Scientist: This site mixes exposed greasy side chains with charged groups and open loop backbone. A binder has to cover the grease without stranding polar atoms away from water. The target is a NadR/Ttd14 AAA domain-containing protein from Chloroflexota, possibly just one domain of it, and the binder is a 71-residue minibinder.

Target: MTAGRKPRIAIVGPCASGKTVLTGRLRALGYDAHECAQEHSVAPAMWRRITDPDILIYLDATLSTIAQRRQIDWGEEYLAELRRRLRHAREHCDLYIATDGLTPEEVLRRALSFLRDGI

Starting binder: PSEEELQEMFVAYIDKYLDIVKKARKTGDKELVEKGREEFKKFVDNYGLSDDYKSDFEQVVSYADYYMNNN

Predicted structure:
């Protein structure tokens, strides 16, 4: 019986998308949230292997946002690799949030709206 | 081994280690977790794997520690 267990939430997305902030805020509200650095992981579907979540939230950011934070000295081949590593999570997410132009509070509000509607 | 073979071996170590952790949570066998972590770390260290592999190793260990202590 898993009726009393909190849903496990995985949060995935490129660096600079705000995964760490959202994860911390959800945890502070009592959610069982875990971020995964899937964009840097060599393991396919690492988010599923380590968390096995009930809910997957994907936080997206444009390449310009990523480049600004990470200072682009990577070739296009490496950037394509980051996108490849994230593709599975993007295709299987339960909630997709494009975070460019959103405050952390707006991102949290969208996440909470989804989580509360499903509970 | 090729990069693809190293990746496959690494994924197998992840799955093996997480299975050990799941079993150890049921039985309380923390020594088995410690041995499994050592074996996994040895693989990562022996092949001079890139920082991405080392970061993944630490991600897996951090989750396993959380799981053993909080669930």
């Amino acid at each position: 019986m898993t009726a009393g267990r909190k849903p496990r939430i995985a949060i995935v997305g490129p660096c600079a998308s705000g995964k760490t902030v959202l994860t911390g805020r959800l945890r502070a509200l009592g959610y069982d949230a875990h971020e995964c650095a899937q964009e840097h992981s060599v393991a396919p579907a690492m988010w599923r292997r380590i968390t096995d979540p009930d809910i997957l939230i994907y936080l997206d950011a444009t390449l310009s946002t990523i480049a600004q934070r990470r200072q682009i000295d990577w070739g296009e081949e490496y950037l394509a690799e980051l996108r490849r590593r994230l593709r599975h999570a993007r295709e299987h997410c339960d909630l997709y949030i494009a975070t460019d132009g959103l405050t952390p509070e707006e991102v949290l509000r969208r996440a909470l709206s989804f989580l509360r509607d499903g509970i | 081994p090729s990069e693809e073979e190293l990746q496959e071996m690494f994924v197998a170590y992840i799955d093996k280690y997480l299975d050990i952790v799941k079993k150890a949570r049921k039985t309380g066998d923390k020594e088995l977790v410690e041995k499994g972590r050592e074996e996994f770390k040895k693989f990562v260290d022996n092949y001079g794997l890139s920082d991405d592999y080392k970061s993944d190793f630490e991600q897996v260990v951090s989750y396993a520690d959380y799981y053993m202590n909080n669930n």

Colleague: Every structure and binding outcome here is a computer prediction, and none is measured. The binder's first and third helices face the site, where the target's Ala37, Ser41, Val42 and Ala43 lie in a loop, followed by Met46, Arg49 and Ile50 in a helix.

Scientist: If the binder's Leu18, in the first helix, were changed to Phe, would predicted binding suffer?

Colleague: No, it is expected to hold steady. Both side chains rest against the target's Ile50, so the larger ring seems to do the same hydrophobic job. Some neighbouring contacts shuffle, and the starting design remains the parent.

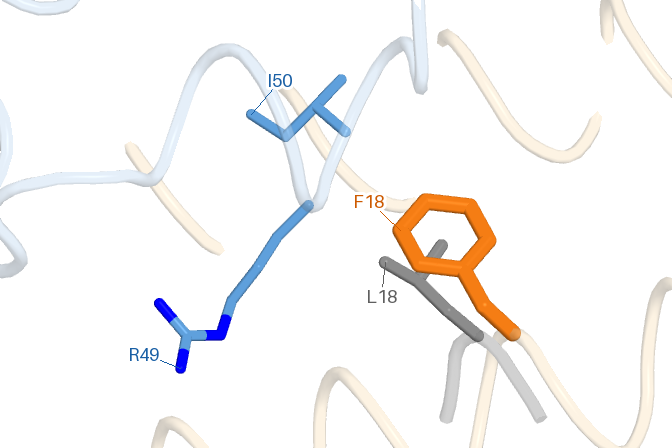
Leu18 to Phe beside the target's Arg49 and Ile50, with the old side chain gray, the new one orange and target residues blue. Only one of the repeated predictions is pictured each time, with dashes for its possible hydrogen bonds; only those that persist from model to model count as bonds in the text.

Scientist: Does Ile14 to Gln, in the same helix, help or hurt?

Colleague: It hurts predicted binding. Gln still reaches the target's Met46, but a polar amide is probably a poorer partner for that greasy side chain. The binder's Phe10 also loses the target's Val42, and its Val11 trades Ala43 for Arg49. The edit is dropped.

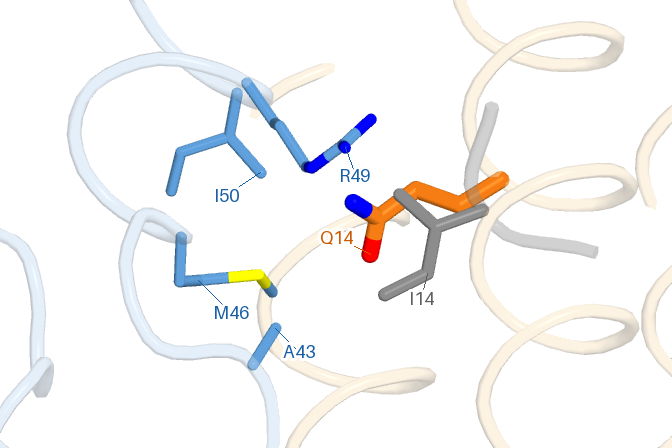
Ile14 to Gln with the target's Ala43, Met46, Arg49 and Ile50.

Scientist: Will Phe10 to Tyr, together with Tyr63 to His in the third helix, let the binder engage the target more strongly?

Colleague: No, about as strongly in the prediction. Tyr10 keeps Phe's contact with the target's Val42. His63 still touches Ile50, but gives up His34 and Thr51 and moves its hydrogen bond from the backbone of Ile50 to that of Glu35. One polar contact may compensate for another. Neither edit is kept.

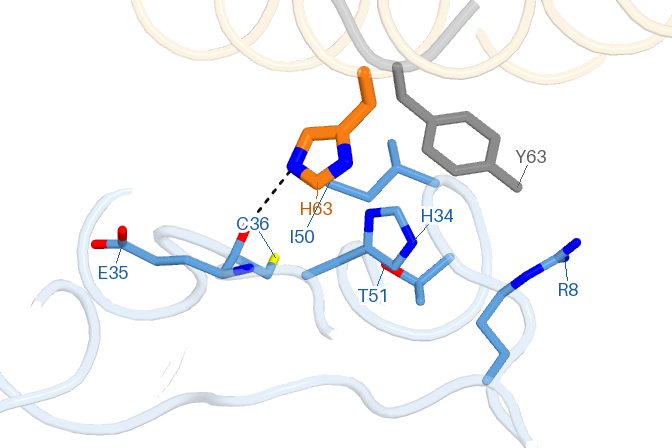
Tyr63 to His among the target's His34, Glu35, Ile50 and Thr51.

Scientist: Summarise the binding consequence of Val60 to Leu, in the third helix.

Colleague: Reduced binding is predicted. Val sits against the target's Met46, whereas the Leu design has no reliable placement. A longer side chain may crowd this spot, so Val stays.

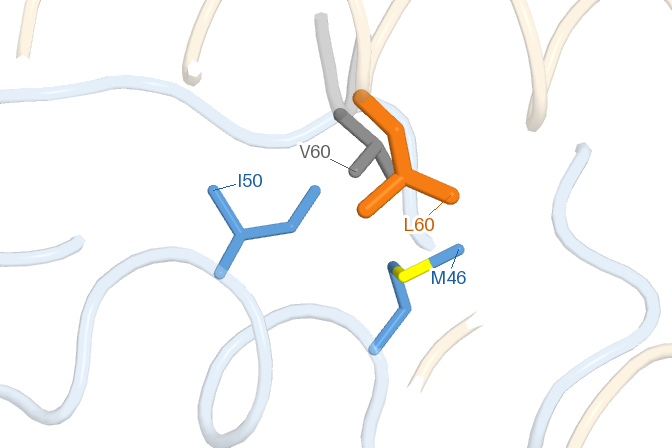
Val60 to Leu near the target's Met46 and Ile50.

Scientist: My claim is that Gly48 to Lys with Asp52 to Pro beats the parent. Agree or disagree?

Colleague: Disagree; the two are computed to be about equal. Binder position 48, in a loop, makes no lasting target contact either way. In the third helix, Pro52 exchanges Asp's salt bridge with the target's Arg85 for contact with Val42. The bridge looks dispensable in this combination, but the parent stands.

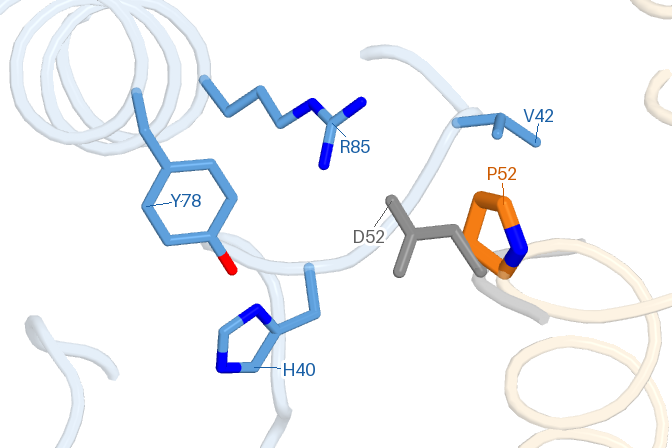
Asp52 to Pro with the target's His40, Val42, Tyr78 and Arg85.

Scientist: How does Tyr53 to Trp, also in the third helix, alter recognition of the target?

Colleague: Predicted recognition is unchanged. Either ring lies against the target's Val42, and the extra surface of Trp finds no new partner. Tyr stays.

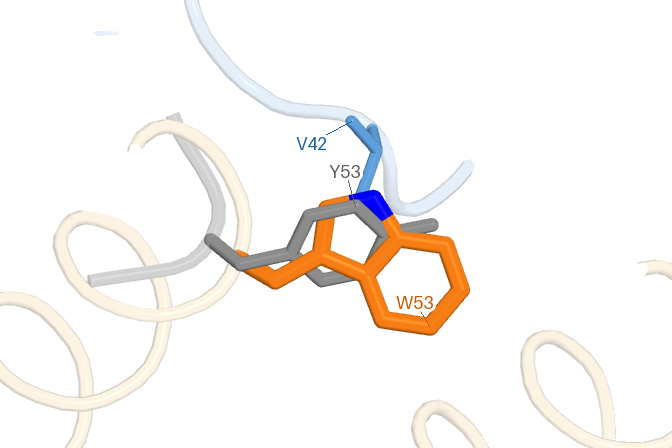
Tyr53 to Trp beside the target's Val42.

Scientist: If Tyr53 became His, would binding suffer?

Colleague: No, it should hold steady, according to the prediction. The smaller, more polar ring also meets the target's Val42, suggesting that ring size matters little here. The parent is retained.

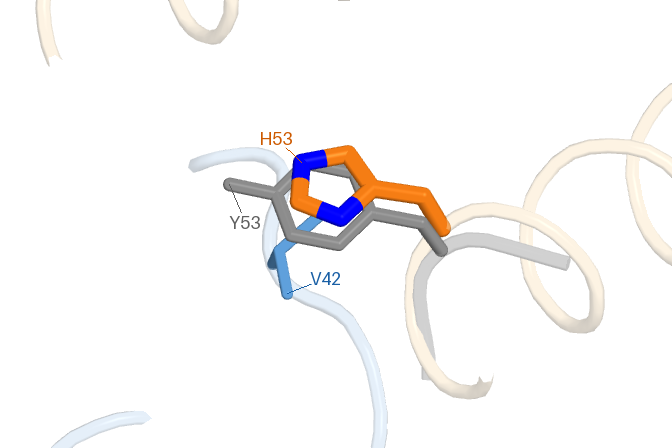
Tyr53 to His beside the target's Val42.

Scientist: Does Asp56 to Thr with Tyr63 to Ile help or hurt?

Colleague: It hurts predicted binding badly. In the parent's third helix, Asp56 hydrogen-bonds to the target's Ser41 and the backbone of Val42, and touches Met46. Tyr63 covers His34, Ile50 and Thr51 and bonds to Ile50's backbone. The replacements probably cannot reproduce that network, but the design has no dependable pose and neither edit can be blamed alone. Both are discarded.

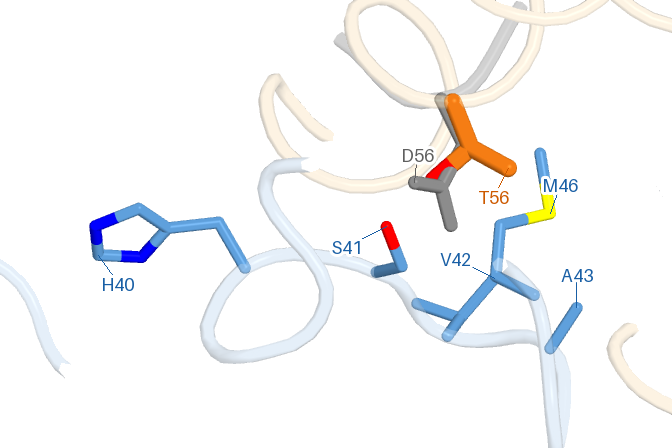
Asp56 to Thr with the target's Ser41, Val42 and Met46.

Scientist: Will Asp15 to Trp, in the first helix, make the binder engage more strongly?

Colleague: No, far less strongly by prediction. Asp forms a salt bridge with the target's Arg49, and with Trp no convincing arrangement emerges. Lost charge pairing, added bulk or both could be responsible. Asp stays.

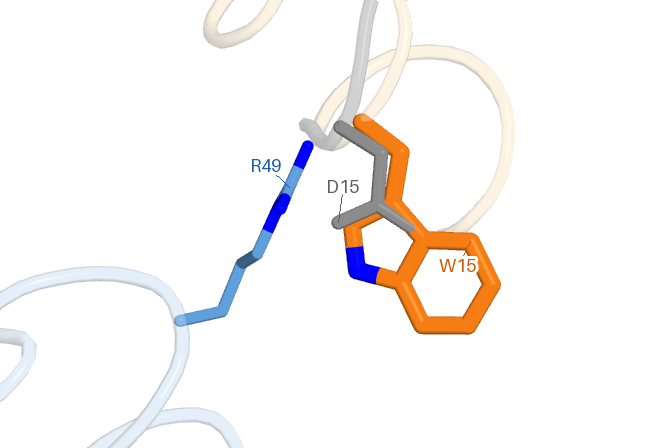
Asp15 to Trp near the target's Arg49.

Scientist: What is the consequence of Asp56 to Ala combined with Val60 to Asp?

Colleague: Weaker predicted binding, with an uncertain pose. Ala cannot make Asp56's hydrogen bonds to the target's loop, and Asp60 brings charge where Val meets the target's Met46. Either could be costly, and neither is carried forward.

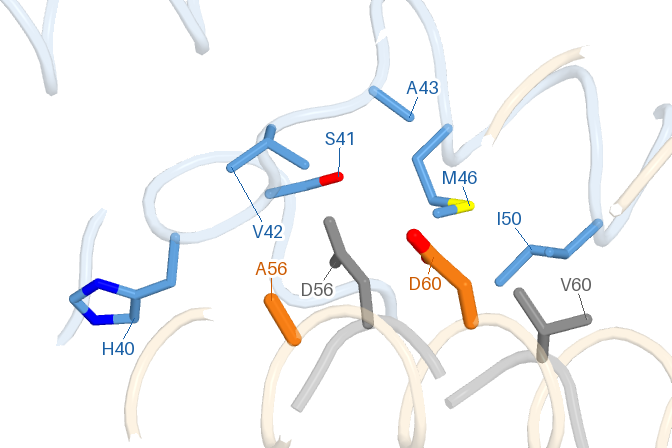
Asp56 to Ala and Val60 to Asp, laid onto the parent's pose, near the target's Ser41, Val42, Met46 and Ile50.

Scientist: Suppose I claim that Tyr53 to Leu makes a better binder. Do you agree?

Colleague: I disagree; it is predicted to bind worse, and its position on the target is unclear. Since Tyr, Trp and His all serve against the target's Val42, a flat ring may matter more than greasiness. The parent keeps Tyr.

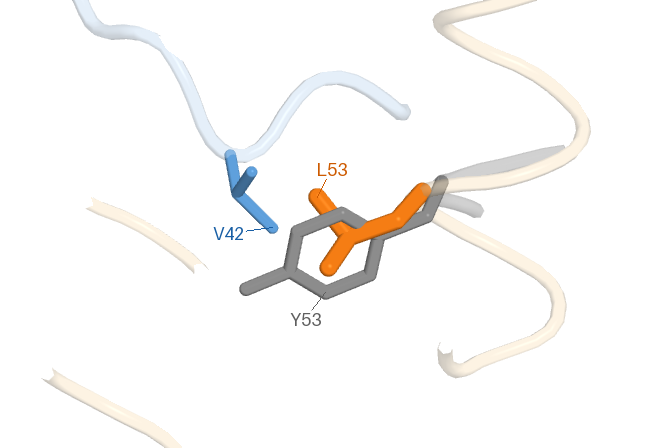
Tyr53 to Leu near the target's Val42.

Scientist: How does Gln7 to Lys in the first helix, with Gln59 to His in the third, alter recognition?

Colleague: Predicted recognition improves, and this design becomes the parent. Gln7's hydrogen bond to the target's Val42 backbone gives way to a glancing contact from Lys. Gln59 bonds to Ala37's backbone, whereas His only grazes Ile50. The binder's Ile14, Leu18 and Tyr63 also lose contacts. These changes don't explain the gain, and neither edit can be credited alone.

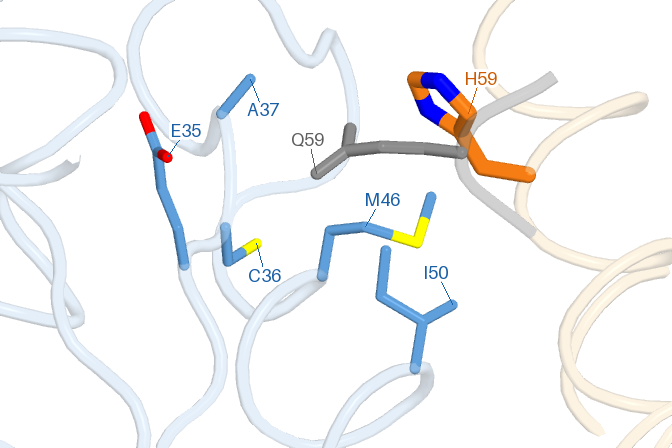
Gln59 to His with the target's Cys36, Ala37, Met46 and Ile50.

Scientist: If Val11 in this parent's first helix became Ala, would binding suffer?

Colleague: Yes, predicted binding suffers greatly. Val touches the target's Ala43, while the Ala design finds no trustworthy fit. A lone methyl group probably leaves too little hydrophobic surface, so the edit is dropped.

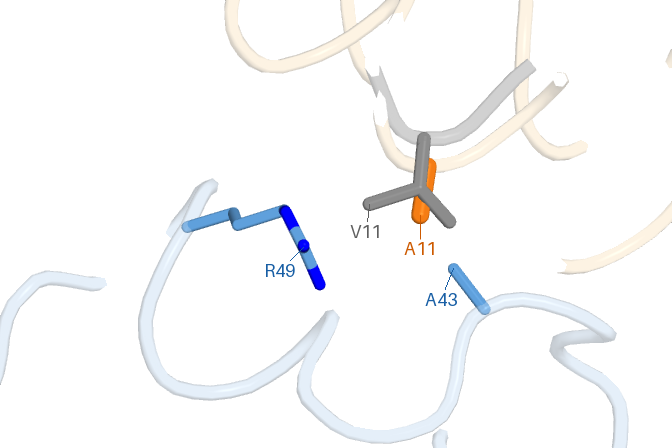
Val11 to Ala near the target's Ala43 and Arg49.

Scientist: Does Tyr63 to Phe help or hurt?

Colleague: It hurts, in the prediction. Phe keeps the contact with the target's Ile50 and adds Thr51, so the contacts don't account for the loss. The missing hydroxyl suggests that a polar group is useful on this ring, which would also fit the earlier design with His63. Tyr stays.

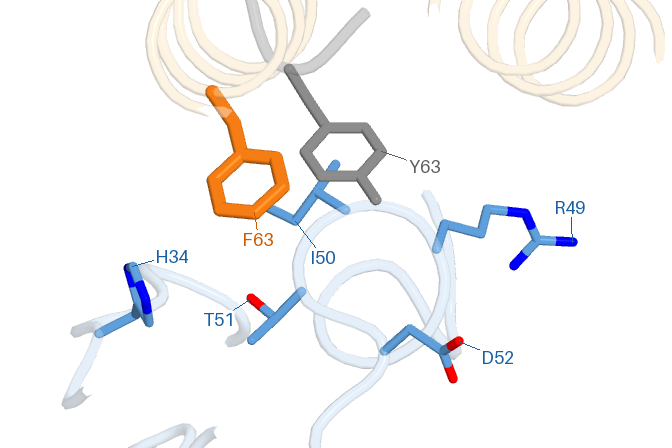
Tyr63 to Phe with the target's His34, Ile50 and Thr51.

Scientist: Will Val60 to Ala let the binder engage more strongly?

Colleague: Yes, more strongly as modelled, making this the new parent. The binder shifts, and Ala60 meets the target's Ile50 where Val met Met46. Lys7 gains a hydrogen bond to the target's Val42 backbone, Ile14 reaches Ile50, and Val11 moves from Ala43 to Arg49, which Leu18 leaves. A small side chain may let the helices settle better, consistent with Leu's poorer showing here.

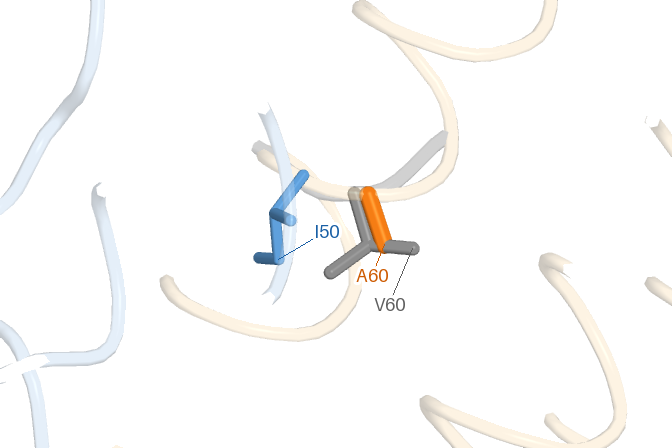
Val60 to Ala near the target's Ile50, with the old binder laid onto the new pose.

Scientist: Summarise the consequence of Asp52 to Glu.

Colleague: Predicted binding is essentially unaltered. Glu preserves the salt bridge with the target's Arg85 and also lies against that residue and His40. As in the design with Pro52, this position seems tolerant. Asp stays.

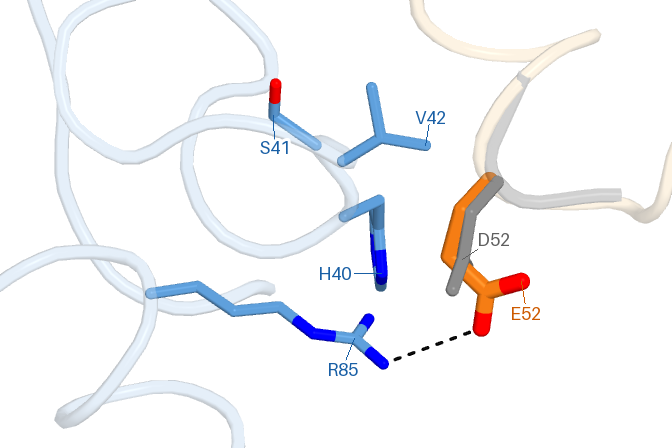
Asp52 to Glu with the target's His40 and Arg85.

Scientist: I claim that Val11 to Leu improves on the parent. Agree or disagree?

Colleague: Agree, it is predicted to bind better, and the edit is kept. Both residues touch the target's Arg49, but the longer Leu may cover more of arginine's hydrocarbon stem. That fits the loss with Ala, although that design has an earlier parent.

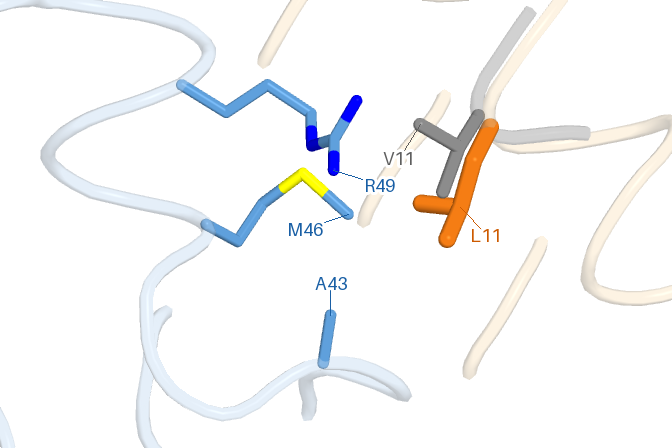
Val11 to Leu with the target's Ala43, Met46 and Arg49.

Scientist: Which design is best overall?

Colleague: That one, which combines Gln7 to Lys, Val11 to Leu, Gln59 to His and Val60 to Ala. It is predicted to bind far better than the start, with a confidently modelled interface.

Its sequence is: PSEEELKEMFLAYIDKYLDIVKKARKTGDKELVEKGREEFKKFVDNYGLSDDYKSDFEHAVSYADYYMNNN

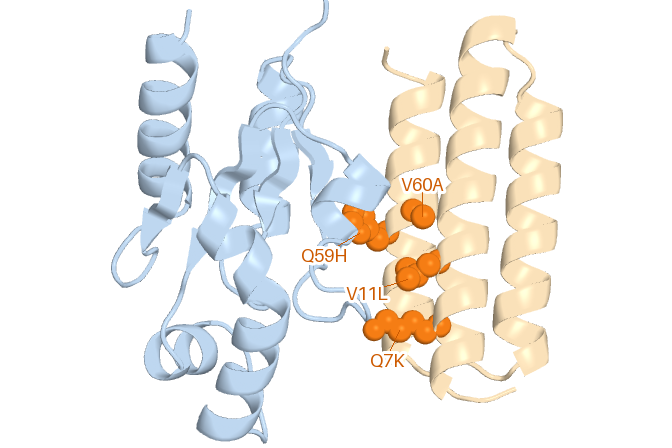
The whole final complex, with the target pale blue, the binder pale orange and side chains that differ from the start as orange spheres.

Scientist: So what does this target want from a binder?

Colleague: On the first helix, the predictions favor hydrophobic Leu11 and Ile14 around the target's Arg49 and Ile50, with Asp15 pairing with Arg49. Lys7 bonds to the target's Val42 backbone and His59 meets Cys36 and Ile50, though those two are supported only as a pair.

On the third helix, they favor a ring at 53 against the target's Val42, small Ala at 60, and Tyr at 63, whose hydrogen bond in the final design goes to the target's Arg8. Asp56 looks worth keeping for its bonds to the target's loop, although it is never changed alone. Binder positions 18 and 52 appear more forgiving. The predictions argue against Ala at 11, Gln at 14, Trp at 15, Leu at 53 or 60, and removing the hydroxyl from Tyr63.